User: Which surface of the bacterial ferric uptake regulation protein does this minibinder cover?

The target: MARHGLKATRQRTLIFETFYAAGGHLSAEELLERVRLEDPKISQATVYRTLRLLTECGLAEARNFGDGQTRYEIASDEHHDHLICTECGRIEEFEDPEIEALQEKVARAHGFEMTYHKMELYGVCPECRSK

The starting binder: GPKVRRTITLTLRPDGADVDVEIEELDPDNPLTERERKFLRLEVRQLRRVANRPIVLAELRAHPEEWAEALRRAGESGDFIAIAMVIVNMPDNR

Predicted starting complex, target first:
Amino acid sequence: MARHGLKATRQRTLIFETFYAAGGHLSAEELLERVRLEDPKISQATVYRTLRLLTECGLAEARNFGDGQTRYEIASDEHHDHLICTECGRIEEFEDPEIEALQEKVARAHGFEMTYHKMELYGVCPECRSK
Amino acid sequence: GPKVRRTITLTLRPDGADVDVEIEELDPDNPLTERERKFLRLEVRQLRRVANRPIVLAELRAHPEEWAEALRRAGESGDFIAIAMVIVNMPDNR
Repeated sequence: MARHGLKATRQRTLIFETFYAAGGHLSAEELLERVRLEDPKISQATVYRTLRLLTECGLAEARNFGDGQTRYEIASDEHHDHLICTECGRIEEFEDPEIEALQEKVARAHGFEMTYHKMELYGVCPECRSK
Repeated sequence: GPKVRRTITLTLRPDGADVDVEIEELDPDNPLTERERKFLRLEVRQLRRVANRPIVLAELRAHPEEWAEALRRAGESGDFIAIAMVIVNMPDNR
């Protein structure tokens, strides 16, 4: 069977590789910038369509963080907390059981049973701190 | 480079109803770390979800030998991206 869209297939692969290597947490514009380092002619429309395809396939999720930007993450069933750089937008995922234990303790002290939490920590990443 | 330490195998079940995703660790003298296994389990769950979408199953049923060979080749590396891209690039996922 002849393969359709061999150029589009290669472009989709580059986009996904770039997205996955970054750990996700990119806007469509940031992903386009990075992909264009390798393929300068790739269109914005191709990047948007690929992100939509990855989202429909369950490989990506669009998320709104508290800084007002929509970013795409690698889809995951596991909960992760986030560190966000206010200077460059770098996002790191983390889990810390001592933090979760403290959150549960606080919730219980106020008569709550904690069922889930969201935590975003905003600061300056090591790269921006060393400028 | 290091030897391949794992494979990921996707198999359309004989009844065509779903796809099994299996891991095999290949090197008992250099086993995966617990962190590596955690990430691998996440990748396997993602592959299972994507491979079992009705559109993907329909394409696998329609061209079973072509896709079995493509998935086998991608899975030999143990590389999640290689396998995911076989699925993402199926004609009905444009």

Advisor: It covers two helices and the loops nearby. The binder's fourth helix lies against the target's Arg12, Thr13, Phe16, Tyr20 and Leu53. Its first helix runs past the target's Cys57, Leu59 and Ala75 to the acidic Asp77 and Glu78. All structures here are computed, and every verdict on binding comes from a prediction, not a measurement.

User: With the starting design as the incumbent, in which direction does Val50Tyr push predicted binding?

Advisor: Nowhere much; it stays about level. Val50, in the binder's first helix, touches the target's Cys57 and Leu59, while tyrosine keeps only Cys57. The binder shifts, losing hydrogen bonds to the target's Tyr20, Gly58 and Ala75 but making new contacts with Tyr20 and Phe16. These changes seem to cancel, and the incumbent stays.

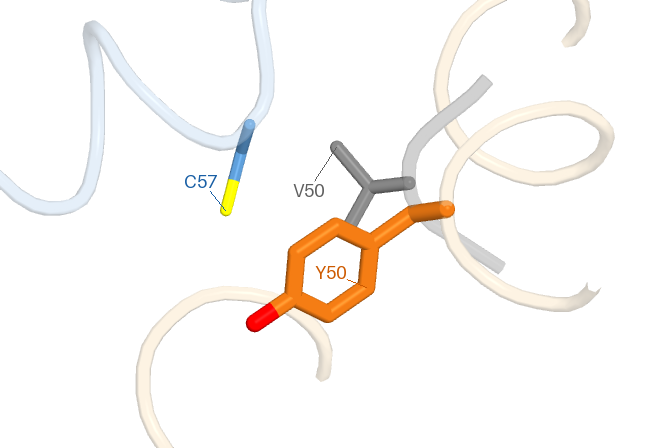
Val50Tyr near the target's Cys57, with the old binder laid onto the new pose, the old side chain gray, the new one orange and the target's residues blue. Only one of the repeated predictions is pictured each time, with dashes for its possible hydrogen bonds; the discussion ignores those that don't recur across predictions.

User: Suppose Ile81Phe were introduced. What would happen to binding?

Advisor: It is predicted to weaken. Ile81, in the fourth helix, nestles against the target's Phe16, Glu17 and Tyr20. The mutant cannot be placed reliably, so its contacts are unknown, but a rigid ring may fit this spot poorly.

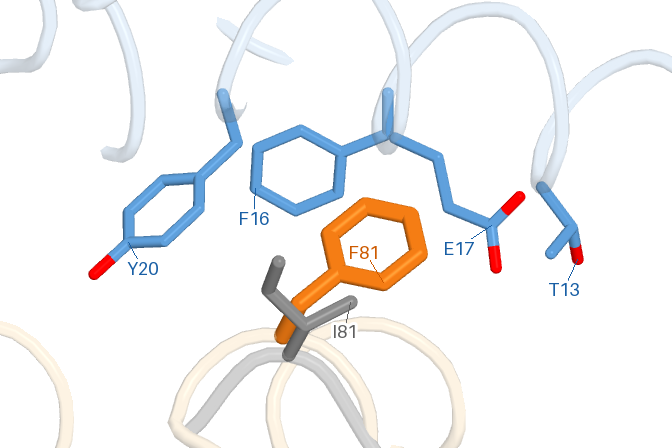
Ile81Phe beside the target's Thr13, Phe16, Glu17 and Tyr20.

User: Could Gln46Leu with Arg53Gln give a tighter hold?

Advisor: No, the predicted hold is looser. The binder's Gln46 hydrogen-bonds to the backbone of the target's Ala75, which leucine's side chain cannot do, and its loop residue Arg53 rests on the target's Cys57. The mutant's placement is uncertain, and either substitution could be responsible.

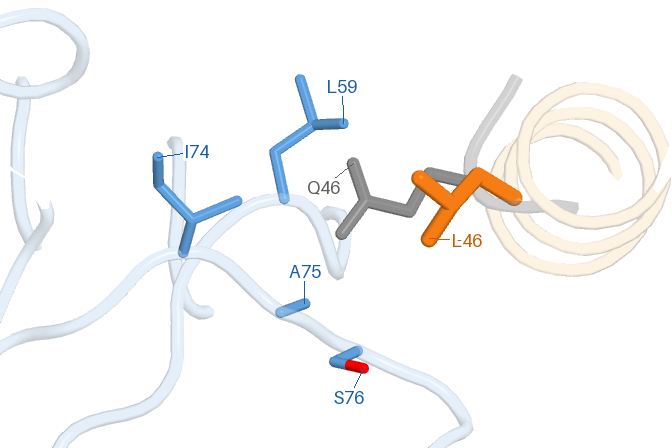
Gln46Leu near the target's Leu59, Ile74, Ala75 and Ser76.

User: Describe the change in predicted affinity from Phe80Leu.

Advisor: Predicted affinity falls. Phe80, in the fourth helix, lies against the target's Tyr20. No dependable structure emerges with leucine, which may lack the broad, flat face that suits an aromatic neighbour.

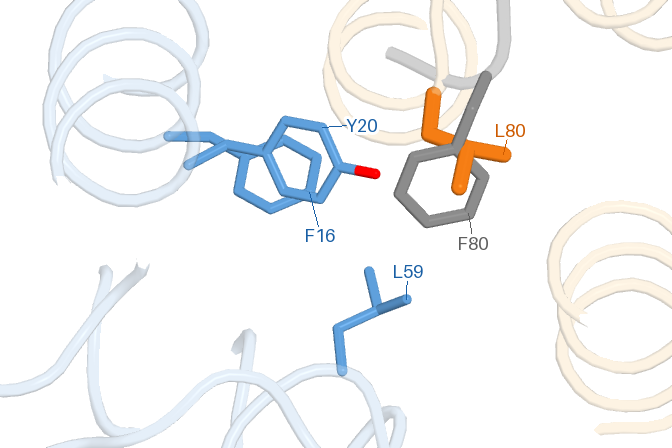
Phe80Leu laid onto the earlier pose, near the target's Phe16, Tyr20 and Leu59.

User: Would the mutant with Phe39Leu and Gln46Leu be preferred over the incumbent?

Advisor: Yes, it is predicted to bind better. In the first helix, Phe39 has no steady contact, and Leu39 only grazes the target's Tyr20. Leu46 trades the backbone hydrogen bond for nonpolar contact with the target's Leu59 and Ala75. The binder's Arg49 also gains a salt bridge to the target's Glu61, though its Val88 leaves the target's Leu53.

Leu46 looks the likelier contributor, but neither substitution is tested alone. Its presence here also casts suspicion on Gln53 in the earlier pair. This mutant becomes the incumbent.

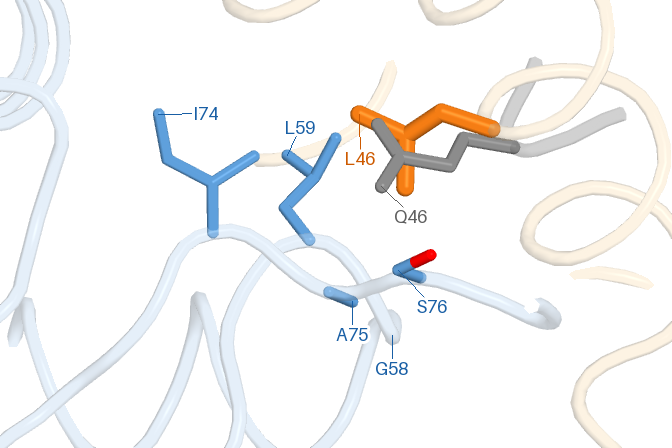
Gln46Leu beside the target's Gly58, Leu59, Ile74 and Ala75.

User: How does Arg53Ile affect the thermodynamic favourability of binding?

Advisor: It goes down sharply in the prediction. The binder's Arg53 now hydrogen-bonds to the backbone of the target's Glu56 and lies along Cys57 and Gly58. Isoleucine's side chain cannot donate such a bond, which may be why the mutant finds no convincing position.

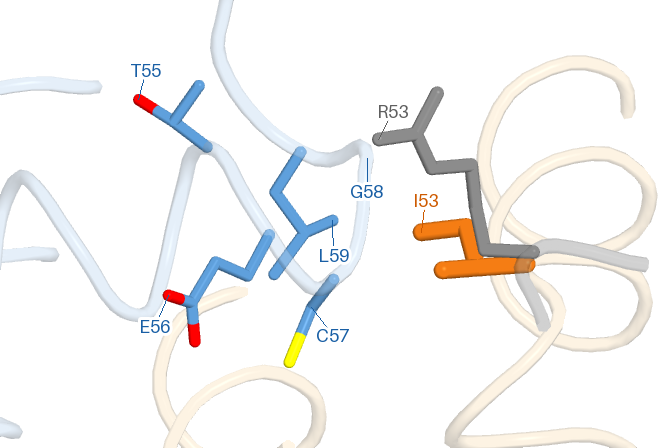
Arg53Ile laid onto the earlier pose, near the target's Glu56, Cys57 and Gly58.

User: Which way do Phe80Tyr and Ile81Val together push predicted binding?

Advisor: Steeply downward. The binder's Phe80 and Ile81 both touch the target's Phe16 and Tyr20. Tyrosine adds a hydroxyl to this greasy patch, and valine takes away a carbon. Either might spoil the fit, but the modelled complex is too uncertain to say.

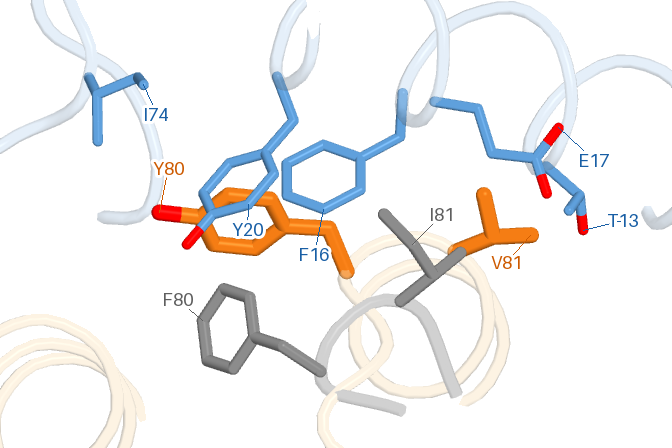
Phe80Tyr and Ile81Val laid onto the earlier pose, near the target's Phe16, Glu17 and Tyr20.

User: Suppose Leu46Phe and Asp92Leu were introduced. What would happen?

Advisor: Binding is expected to weaken greatly. Phenylalanine adds bulk where the binder's Leu46 meets the target's Leu59 and Ala75. Asp92, in the fourth helix, forms a salt bridge with the target's Arg12, which leucine cannot keep. With no trustworthy structure, the two effects cannot be separated.

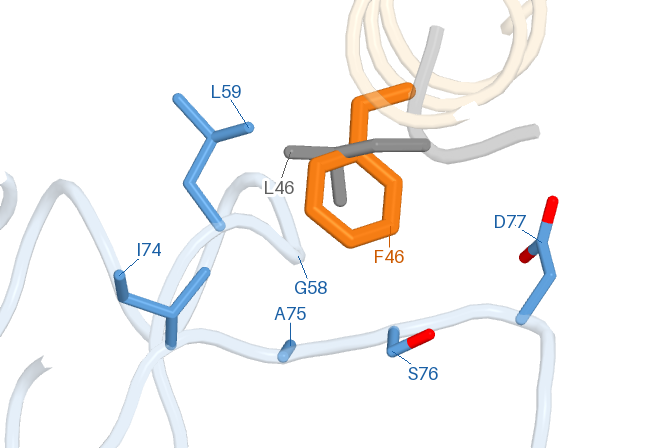
Leu46Phe near the target's Leu59, Ile74 and Ala75.

User: Could Glu76Ala with Pro91Leu tighten the hold?

Advisor: No, the modelled hold is far looser, and the binder has no reliable placement. Neither Glu76, in its third helix, nor Pro91, in its fourth, touches the target steadily, so the contacts do not explain this result.

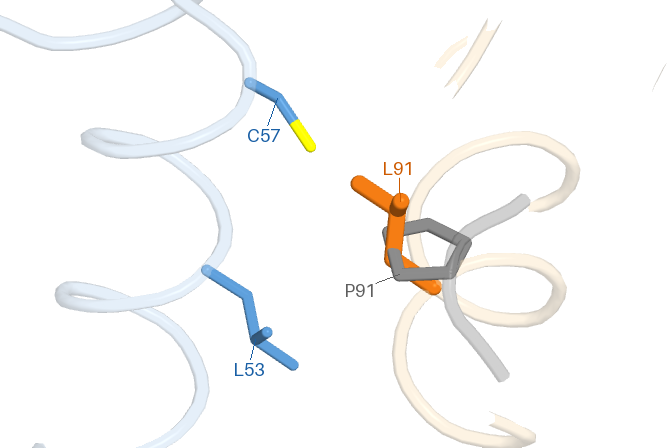
Pro91Leu near the target's Leu53 and Cys57.

User: What does Met85Asn do to predicted affinity?

Advisor: Predicted affinity falls a long way. Met85 reaches from the fourth helix across the target's Arg12, Thr13 and Phe16. The mutant's position is unresolved, but short, polar asparagine probably cannot cover the same surface.

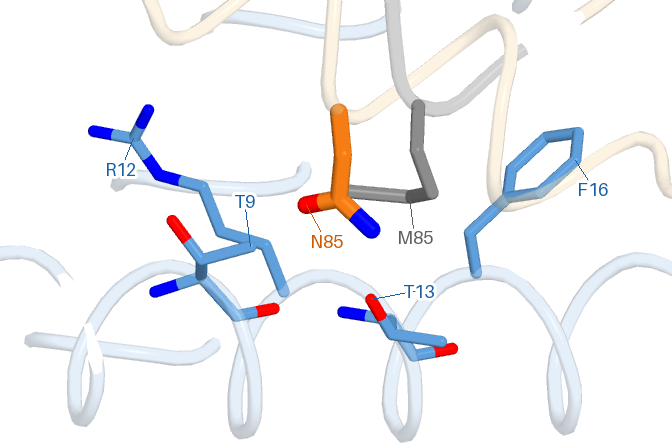
Met85Asn laid onto the earlier pose, near the target's Arg12, Thr13 and Phe16.

User: Would Met85Val be preferred over the incumbent?

Advisor: No, the incumbent is predicted to bind far better, and again the mutant cannot be positioned with confidence. Valine is nonpolar, so greasiness alone seems insufficient. Both replacements suggest that methionine's length and flexibility matter against the target's Arg12, Thr13 and Phe16.

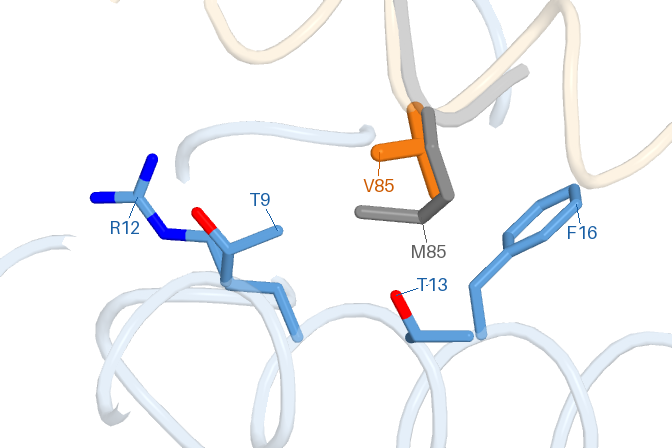
Met85Val laid onto the earlier pose, near the target's Arg12, Thr13 and Phe16.

User: How is the favourability of binding affected by Leu42Arg?

Advisor: It goes up greatly in the prediction. Leu42, in the first helix, only brushes the target's Glu78, whereas arginine lies against it and forms a salt bridge. Matching the charge of this acidic loop apparently outweighs the loss of the bonds from the binder's Arg49 to the target's Gly58 and Glu61. This mutant is the new incumbent.

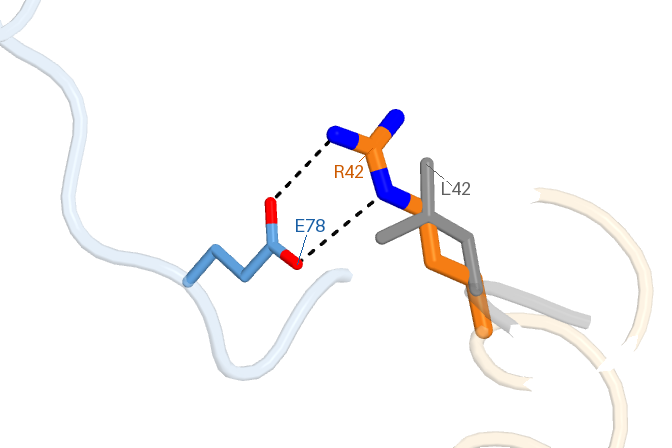
Leu42Arg beside the target's Glu78.

User: In which direction does Asp79Ser push predicted binding?

Advisor: It stays roughly put. Neither aspartate nor serine in this binder loop makes steady contact with the target, so the incumbent is kept.

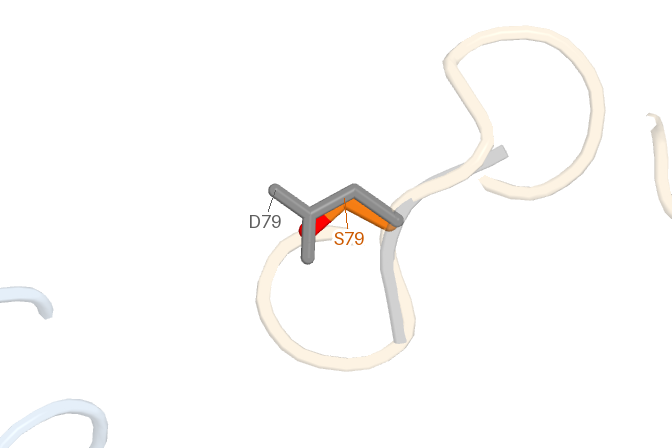
Asp79Ser, with no target residue close enough to be drawn.

User: What would happen to binding with Leu39Val and Arg94Asn?

Advisor: Little change is predicted. Valine at the binder's position 39 skims the target's Tyr20 just as leucine does, and neither side chain at the binder's tail engages the target consistently. The incumbent remains.

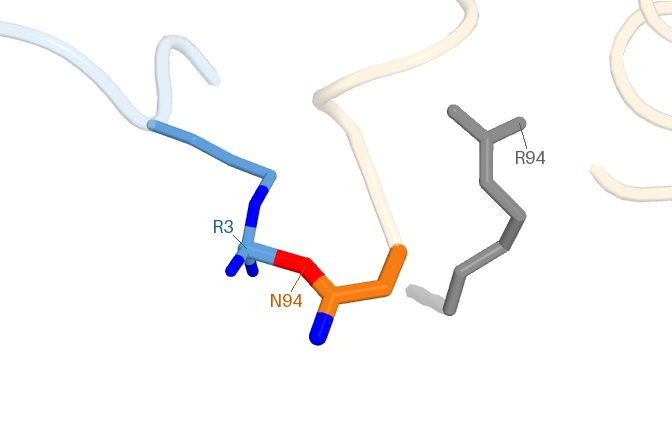
Arg94Asn near the target's Arg3, with the old binder laid onto the new pose.

User: Could Phe80Leu, Ile81Val and Arg94Met together give a tighter hold?

Advisor: No, the predicted hold is much looser. Leu80 leaves the target's Phe16 and Tyr20 for Leu59, Val81 loses Glu17, and Met94 picks up the target's Arg49. The binder shifts, breaking the salt bridge from its own Arg49 to the target's Asp77 and the hydrogen bond from its Asn89 to the target's Arg12. Shrinking residues 80 and 81 plausibly unseats the helix, though no one substitution is isolated here.

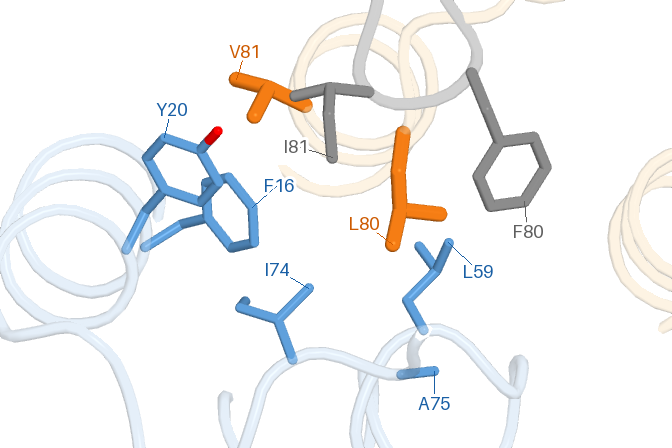
Ile81Val and Phe80Leu near the target's Phe16, Tyr20 and Leu59, with the old binder laid onto the new pose.

User: Describe the change in predicted affinity from Arg53Asn, Asp79Ser and Pro91Val.

Advisor: Predicted affinity rises. The binder's Asn53 keeps the hydrogen bond to the backbone of the target's Glu56 and the contact with Cys57. Ser79 still has no steady partner. Val91, unlike proline, settles against the target's Glu56 and Cys57, while the binder's Ile87 and Val88 gain contact with the target's Leu59 and Leu53, respectively.

Asp79Ser makes little difference alone, so the gain probably comes from one or both of the others. All three pass into the new incumbent.

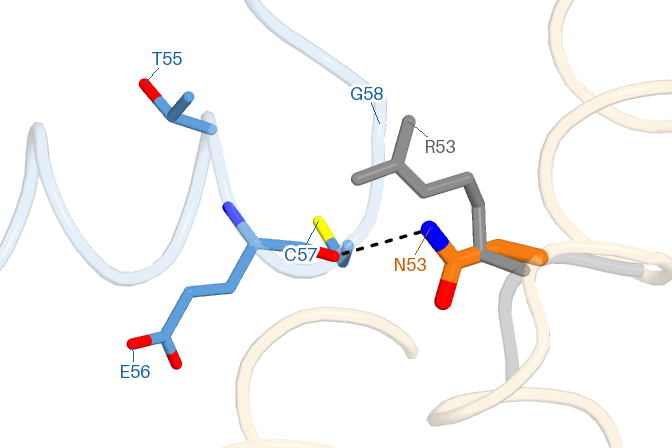
Arg53Asn beside the target's Glu56, Cys57 and Gly58.

User: Would Leu46Phe on its own be preferred over that incumbent?

Advisor: No, the incumbent is predicted to bind better. Phenylalanine still touches the target's Leu59 and Ala75, but the binder's Glu43, Val50 and Ile87 lose contact with the target's Tyr20, Gly58 and Leu59, respectively. The larger ring seems to prop the surfaces apart.

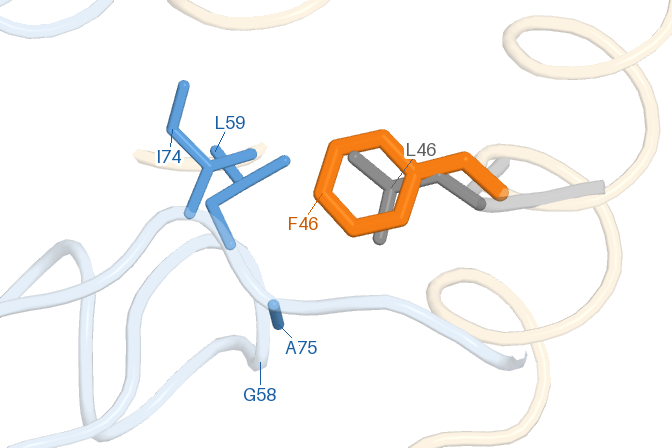
Leu46Phe beside the target's Gly58, Leu59, Ile74 and Ala75.

User: How does Val91Phe affect the favourability of binding?

Advisor: It drops steeply in the prediction. The ring meets the target's Glu56 and Cys57 as valine does, but the binder's Val56 loses the target's Cys57, and its Asp92 loses the target's Leu53. Room here appears limited, which could also account for the earlier mutant carrying Leu91.

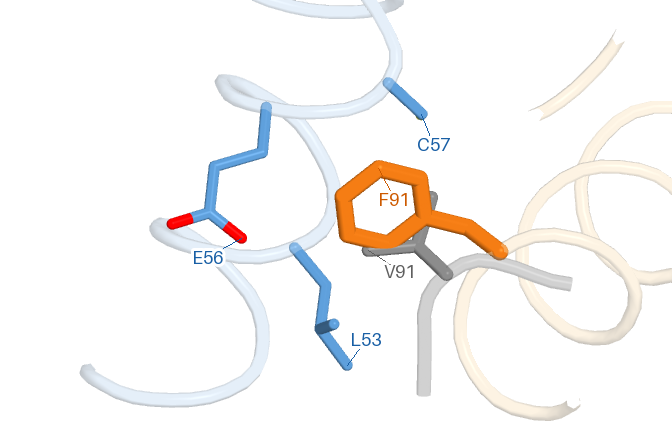
Val91Phe beside the target's Leu53, Glu56 and Cys57.

User: Which design is best overall?

Advisor: The one carrying Phe39Leu, Leu42Arg, Gln46Leu, Arg53Asn, Asp79Ser and Pro91Val. It is predicted to bind far better than the start, and its interface is modelled with confidence.

Its sequence: GPKVRRTITLTLRPDGADVDVEIEELDPDNPLTERERKLLRREVRLLRRVANNPIVLAELRAHPEEWAEALRRAGESGSFIAIAMVIVNMVDNR

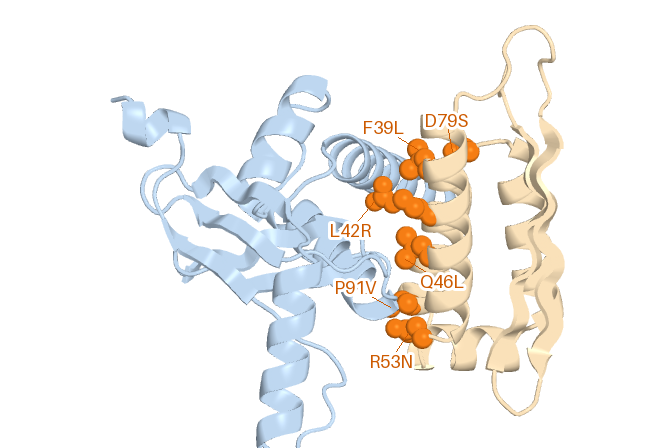
The whole final complex, with the target pale blue, the binder pale orange and the side chains that differ from the start as orange spheres.

User: What does this target want from a binder?

Advisor: The predictions favor a closely fitted nonpolar face over the target's Phe16 and Tyr20, supplied by the binder's aromatic Phe80, branched Ile81 and long Met85. Near the target's Cys57 and Leu59, they favor modest aliphatic side chains, such as leucine at binder position 46 and valine at 91. Binder position 53 does well with arginine or asparagine bonding to the backbone of the target's Glu56, although the glutamine mutant suggests polarity alone may not suffice.

At the edges, they favor complementary charge. The binder's Arg45 pairs with the target's Asp77 and Glu78, and its Asp92 with the target's Arg12 and Arg49. Arginine at binder position 42 brings a large predicted gain, though its salt bridge is not among the final model's contacts.

The predictions argue against phenylalanine at binder positions 46, 81 and 91, smaller side chains at 80 and 85, and isoleucine at 53. Positions 39, 79 and 94 seem tolerant of the modest changes tried.